The target is the lipoyl-binding domain of the glycine cleavage system H protein from Clavibacter sepedonicus.

Target sequence: VATVGITSYAADKLGDVVFVELPAVGDELAGGSVVGEIESTKSVGELFAPIDGTVTEVNDDVVASPDLVNSDPFGAGWLVKVR

Starting minibinder sequence: DNDYIIWIGGPPDKKDPDYGNRPIFFFIVDENRTITPAVIEPDGTVRLMTVEEIEKKYDEEDVEDFKANYYEVLNRVQ

Predicted structure:
């Protein structure tokens, strides 16, 4: 199981994150494909799947509180889990 | 049961004038805290790379971004 997030450096480059779009549990991801978006006050970043796999979990807390991507990217700001 | 953490070093910005022309670096961290760098090329190809290979292949700006992310991940796993 792989937990996927972005680095603090990446979050800082985007700016204040206001919207996160994630795939759904059960979705099949292909590595290198766009599977979501991270939108900030300044920019729209695309979330690419780093590996092939099936989404087993999505972080509803980040969808509800997108600023977690900025405040705790290595912790509570995780995005998806993939098998 | 292998558990991994993958850190993506920069989602492409649709407002960037170079959108779609730059590599996306990411980092696979295994249970032993070994960091394996990887890249998504503009053509969608995903491959694993060493730090040395990245330094040789990509231009100075891309390497600078890679290193900023790499050292952040390294500090996190220590």
């Amino acid at each position: 199981v792989a937990t996927v997030g972005i680095t603090s450096y990446a979050a800082d480059k985007l700016g204040d994150v206001v919207f996160v779009e994630l795939p759904a549990v059960g979705d099949e991801l292909a590595g290198g494909s766009v599977v979501g978006e991270i939108e900030s006050t300044k920019s729209v970043g695309e979330l690419f799947a780093p590996i092939d796999g099936t989404v087993t979990e999505v972080n509803d807390d980040v969808v509800a509180s997108p600023d977690l991507v900025n405040s705790d990217p290595f912790g509570a700001g995780w995005l998806v889990k993939v098998r | 049961d292998n558990d991994y953490i993958i850190w993506i070093g920069g989602p492409p910005d649709k407002k960037d004038p170079d959108y779609g022309n730059r590599p996306i670096f990411f980092f696979i961290v295994d249970e032993n805290r070994t960091i394996t760098p990887a890249v998504i090329e503009p053509d969608g190809t995903v491959r694993l790379m060493t730090v040395e290979e990245i330094e040789k292949k990509y231009d100075e700006e891309d390497v600078e971004d890679f290193k900023a992310n790499y050292y952040e991940v390294l500090n996190r796993v220590q």

Every statement about binding comes from a computational prediction of the interface, so structures and outcomes alike are computed, not measured.

## Trial 1: W7Y

Binder Trp7, in the first strand, lies against target Gly5, Pro73 and Phe74. W7Y scores about level with the parent (the best design so far, here the starting sequence) and is not kept. Tyrosine retains only the Phe74 contact, suggesting that the wider reach of tryptophan adds little.

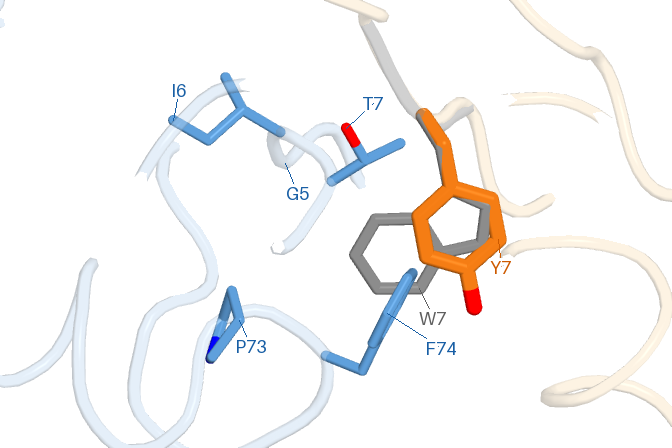
W7Y with target Gly5, Ile6, Thr7, Pro73 and Phe74; close-ups show the old side chain in gray, the new one in orange and target residues in blue. Throughout, dashed lines are the polar contacts of just the one model drawn; the text goes by what most predictions agree on, which may be fewer bonds.

## Trial 2: F26I

In the binder's second strand, Phe26 rests on target Pro50. Predicted affinity is essentially unchanged by F26I, and the parent stays. Isoleucine reaches the same proline, so this nonpolar contact apparently needs no aromatic ring.

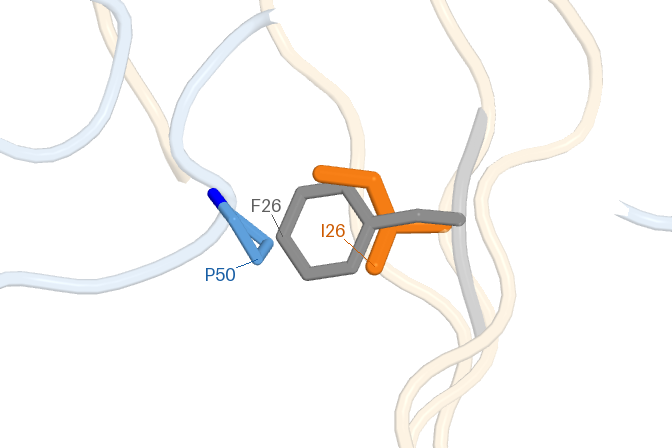
F26I beside target Pro50.

## Trial 3: D65A

Asp65, in the binder's second helix, forms a salt bridge with target Lys13 and both touches and hydrogen-bonds to target Tyr9. D65A is neither favored nor disfavored by the calculation and is set aside. Alanine loses both polar interactions and only grazes Tyr9, which implies that they bring little net benefit.

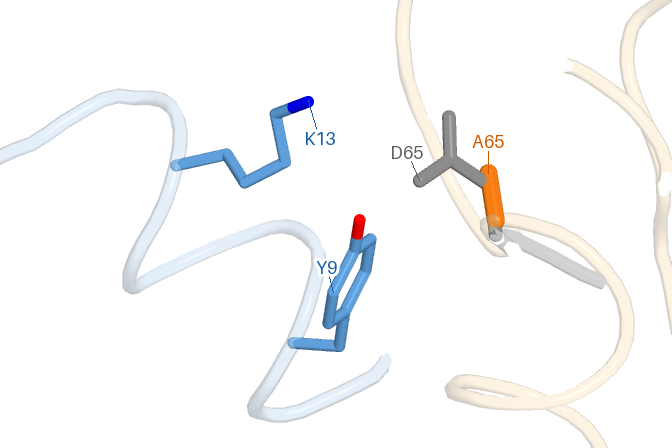
D65A with target Tyr9 and Lys13.

## Trial 4: G9P+E41G

Binder Gly9, in the loop after the first strand, brushes target Thr7, Tyr9 and Ala10; binder Glu41, in the third strand, has no lasting target contact. G9P+E41G is a poorer predicted binder than the parent and is dropped. Pro9 makes only glancing contacts, and binder Pro12 loses its backbone hydrogen bond to target Glu46. Proline may distort the loop, although Gly41, still clear of the target, could also loosen its own strand.

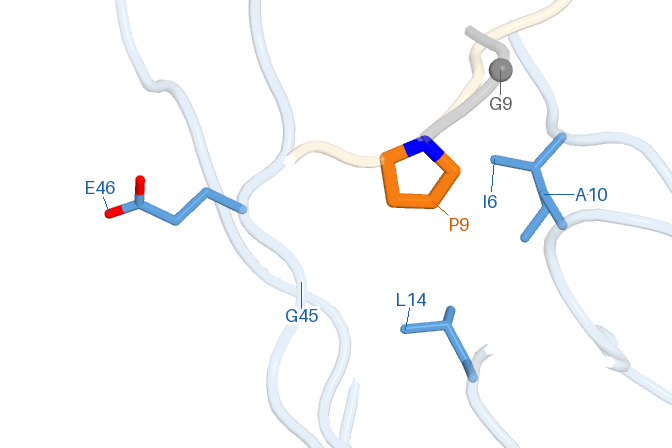
G9P, with the old binder laid onto the new pose, near target Ile6, Ala10, Leu14, Gly45 and Glu46.

## Trial 5: N2D+N69F

Near the binder's N-terminus, Asn2 shares a backbone hydrogen bond with target Val1. Asn69, in its second helix, hydrogen-bonds to target Thr7 and lies against Thr7 and Tyr9. With N2D+N69F, predicted affinity decreases, and the parent is retained. Both hydrogen bonds disappear: Asp2 hardly reaches Val1, and Phe69 keeps only the Tyr9 contact. Either loss could be responsible.

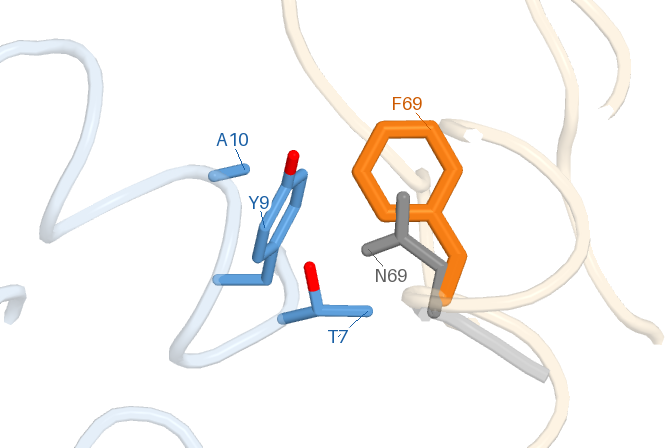
N69F with target Thr7, Tyr9 and Ala10.

## Trial 6: D1S+E72D

The binder's terminal Asp1 makes no consistent target contact. Glu72, in its second helix, hydrogen-bonds to the backbone of target Ser8 and Tyr9 and to the Ser8 side chain, and touches both residues and Phe74. D1S+E72D scores above the parent and replaces it.

Ser1 remains free, while Asp72 keeps all those contacts except the bond to the serine side chain. Elsewhere, binder Asp13 gains a hydrogen bond to the backbone of target Val44. The shorter carboxylate may cap the start of the target helix at a lower cost in flexibility, but neither swap is tested alone.

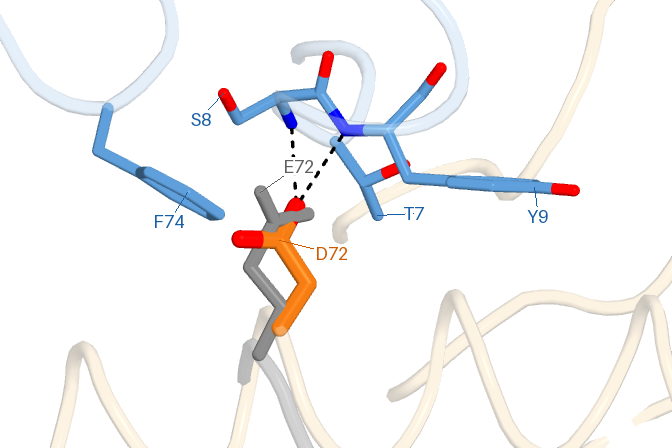
E72D with target Thr7, Ser8, Tyr9 and Phe74.

## Trial 7: I5L+K14Y

Binder Ile5, in the first strand, skims target Thr3. Lys14, in the following loop, forms a salt bridge with target Glu37 and a backbone hydrogen bond with Val44, and leans on Val44 and Glu46. I5L+K14Y is expected to be a weaker binder and is discarded. Leu5 sits more fully against Thr3, but Tyr14 retains only packing with Val44, and neighboring loop contacts fall away. A loosened loop is a plausible cause, though the strand swap may contribute.

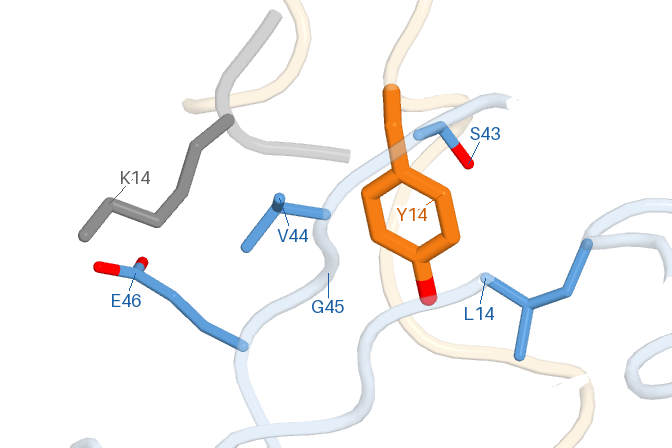
K14Y, with the old binder superposed on the new pose, near target Leu14, Ser43, Val44, Gly45 and Glu46.

## Trial 8: P11A+R76Y

Binder loop residue Pro11 contacts target Ile6, Leu14, Gly45 and Glu46, while Arg76, in the binder's second helix, rests on target Phe74. The calculation favors P11A+R76Y, which becomes the parent.

Ala11 keeps the Leu14 and Gly45 contacts, and Tyr76 both lies against Phe74 and hydrogen-bonds to its backbone. Aromatic packing or a less constrained loop could explain the gain; the two cannot be separated. Binder Lys14 loses its salt bridge and backbone hydrogen bond, so neither seems essential.

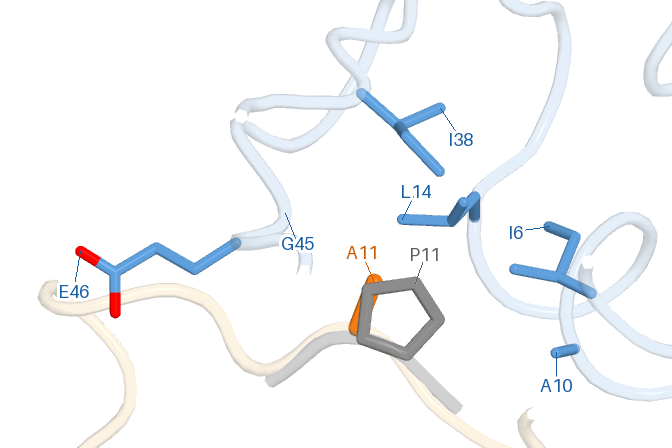
P11A with target Ile6, Ala10, Leu14, Ile38, Gly45 and Glu46.

## Trial 9: G9A+G10L

The binder's loop glycines, Gly9 and Gly10, lightly touch target Ala10, with Gly9 also skimming target Thr7 and Tyr9. Predicted affinity decreases sharply for G9A+G10L, and both glycines stay. The new side chains make only marginal contact, and binder Asp13 loses its hold on target Val44. The loop probably relies on backbone angles or close spacing that suit glycine, at one position or both.

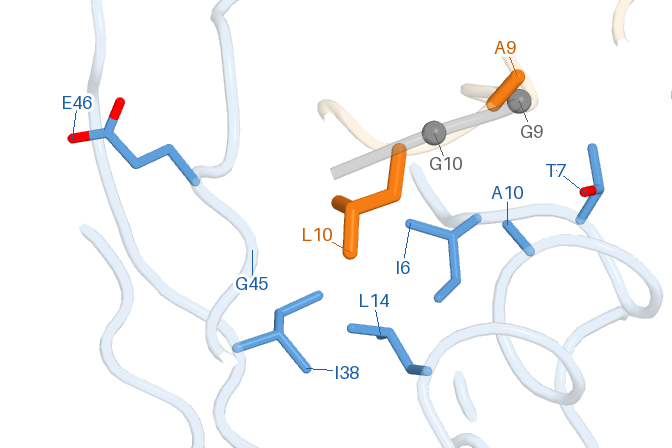
G9A+G10L with target Ile6, Thr7, Ala10, Leu14, Ile38, Gly45 and Glu46.

## Trial 10: D72W

From the binder's second helix, Asp72 hydrogen-bonds to the backbone of target Ser8 and Tyr9 and also touches Phe74. D72W scores below the parent and is not adopted. Tryptophan spreads over target Thr7, Ser8, Pro73 and Phe74 but forms neither bond. The added surface apparently cannot replace a carboxylate at the start of the target helix.

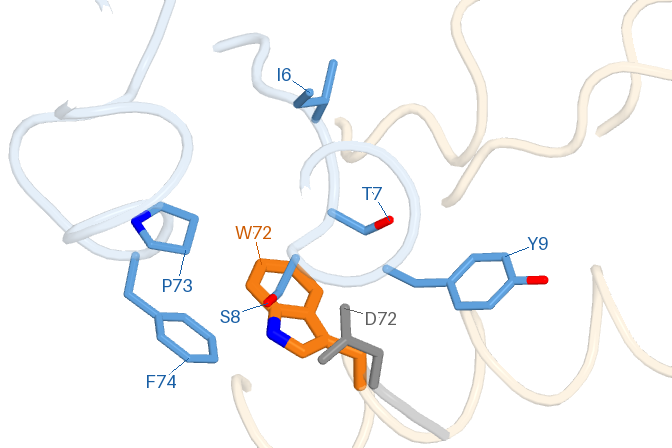
D72W with target Ile6, Thr7, Ser8, Tyr9, Pro73 and Phe74.

## Trial 11: I24P

Ile24, in the binder's second strand, sits against target Phe48. I24P is disfavored by the calculation, leaving the parent in place. Proline still meets Phe48, so that contact does not explain the result. Lacking a backbone NH, proline may disturb the sheet, where binder Ile8 loses contact with target Pro50.

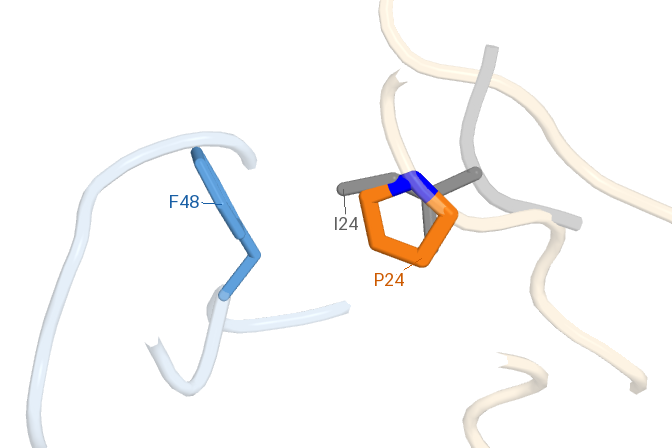
I24P beside target Phe48.

## Trial 12: I8L

Binder Ile8, in the first strand, forms backbone hydrogen bonds with target Gly5 and Thr7 and nestles against Val4 and Pro50. I8L is a comparable predicted binder and is not carried forward. Leucine preserves both bonds and touches target Val4 and Ile6, suggesting that this site accepts more than one aliphatic shape.

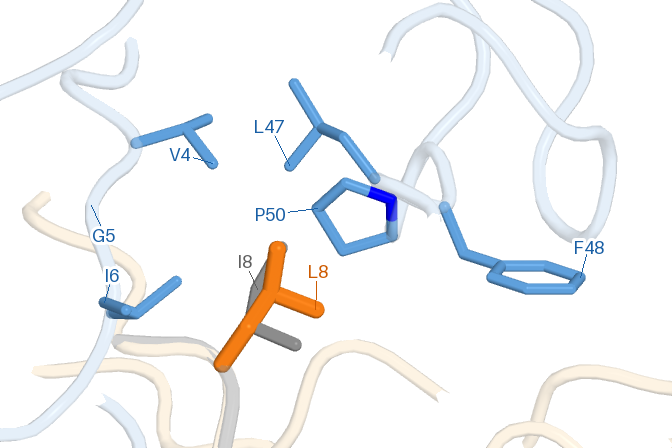
I8L with target Val4, Gly5, Ile6, Leu47, Phe48 and Pro50.

## Trial 13: G9L

Gly9, in the binder loop, has only faint contact with target Thr7, Tyr9 and Ala10. G9L is expected to be a much weaker binder and is rejected. Leucine reaches target Ile6 and Leu14, but backbone hydrogen bonds break on either side: binder Ile8 to target Thr7, and binder Pro12 to target Glu46. A side chain here seems to displace the loop, consistent with the declines in the variants carrying Pro9 or Ala9.

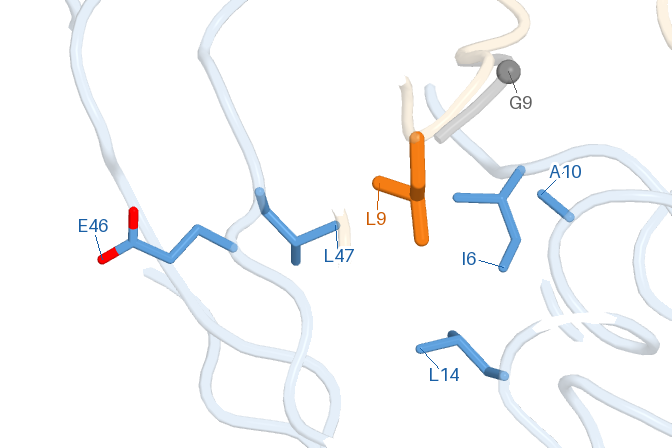
G9L, with the old binder laid onto the new pose, near target Ile6, Ala10, Leu14, Glu46 and Leu47.

## Trial 14: I8V

I8V shortens the binder strand side chain that touches target Val4 and Pro50. Predicted affinity holds about steady, and Ile8 is retained. Valine gives up Val4 but keeps Pro50 and both backbone hydrogen bonds, so a smaller nonpolar group appears sufficient.

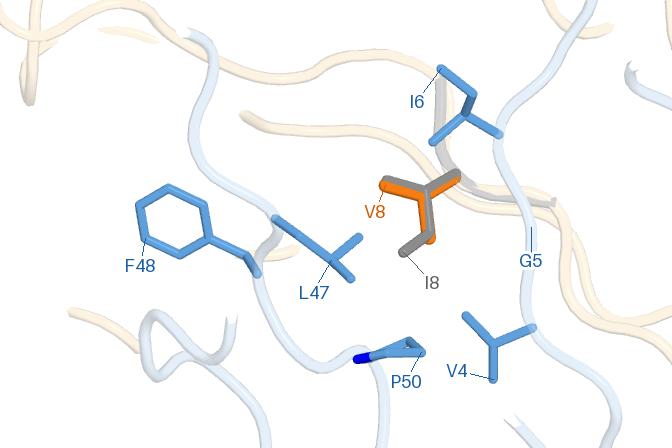
I8V with target Val4, Gly5, Ile6, Leu47, Phe48 and Pro50.

## Trial 15: I8T

I8T introduces a hydroxyl where binder Ile8 meets target Val4 and Pro50. The variant is a poorer predicted binder and is dropped. Threonine maintains the backbone bonds but trades both packing partners for target Ile6. Because the similarly shaped valine is tolerated, as is leucine, polarity in a nonpolar site is the likely cost.

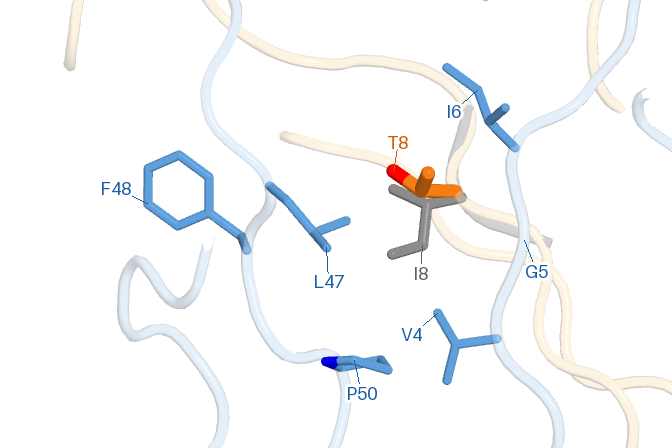
I8T with target Val4, Gly5, Ile6, Leu47, Phe48 and Pro50.

## Trial 16: Y19A

Binder loop residue Tyr19 lies against target Glu46 and hydrogen-bonds to it. Y19A scores about the same as the parent, which stays. Ala19 has no persistent target contact, but binder Lys14 regains its salt bridge to target Glu37 and its backbone bond to Val44. The tyrosine may contribute little, or the lysine may compensate.

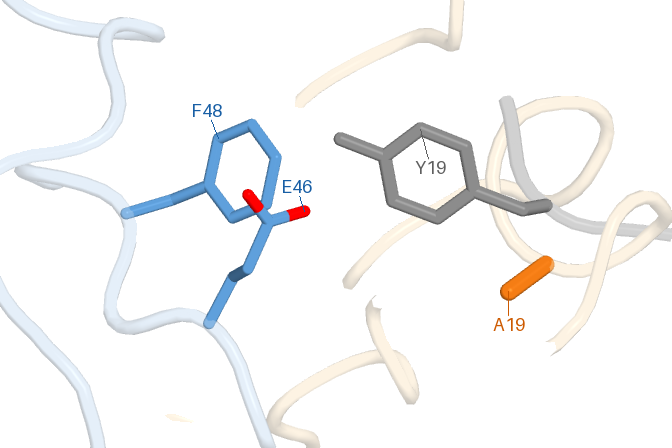
Y19A with target Glu46 and Phe48.

## Trial 17: I5T

In the binder's first strand, Ile5 only grazes target Thr3. Predicted affinity increases with I5T, and the swap is kept. Thr5 touches Thr3 just as lightly; binder Tyr4 gains packing with target Val1, while binder Tyr76 loses its hydrogen bond to target Phe74. These contacts do not clearly explain the gain. Threonine may suit a partly exposed strand position, being both polar and β-branched.

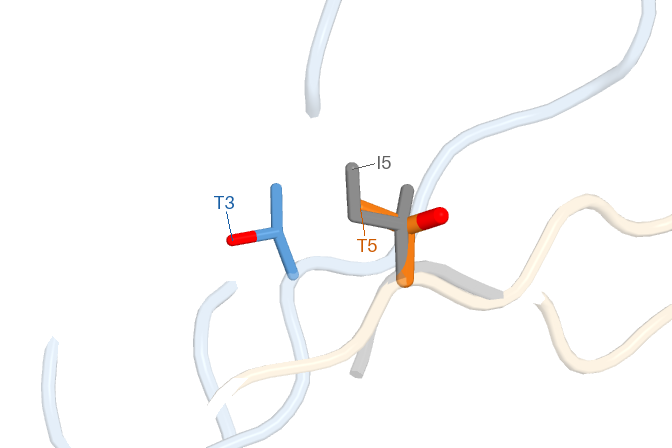
I5T beside target Thr3.

## Final design and predicted preferences

The best design carries D1S+I5T+P11A+E72D+R76Y and is a far better predicted binder than the starting sequence, with a confidently modelled interface.

Final sequence: SNDYTIWIGGAPDKKDPDYGNRPIFFFIVDENRTITPAVIEPDGTVRLMTVEEIEKKYDEEDVEDFKANYYDVLNYVQ

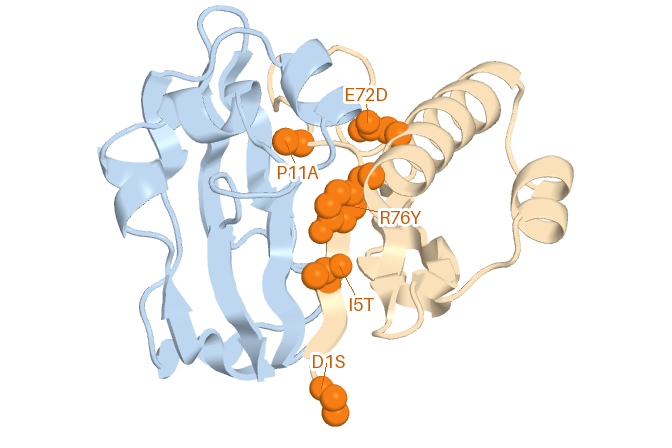
The final complex, with the target in pale blue, the binder in pale orange and side chains that differ from the start as orange spheres.

The predictions favor a binder whose residues 2, 4, 6 and 8 pair, backbone to backbone, with the target from Val1 to Thr7. Binder position 8 suits isoleucine, leucine or valine, and position 5 prefers threonine to isoleucine. Nonpolar side chains at binder positions 24 and 26 cover target Phe48 and Pro50, with no ring needed at 26.

In the binder loop, the calculation favors glycine at 9, and possibly 10, which likely lets Pro12 bond to the backbone of target Glu46. In the binder helix, it favors a carboxylate at 72 facing the backbone of target Ser8 and Tyr9. Binder Asn69 against target Thr7, binder Tyr76 against target Phe74, binder Ala11, and aspartate over glutamate at 72 are supported only by paired swaps. The side chains of binder Tyr19 and Asp65 each appear dispensable.

The clearest changes to avoid in the binder, by these predictions, are a side chain at 9, a polar residue at 8, proline at 24, and aromatic bulk in place of the carboxylate at 72.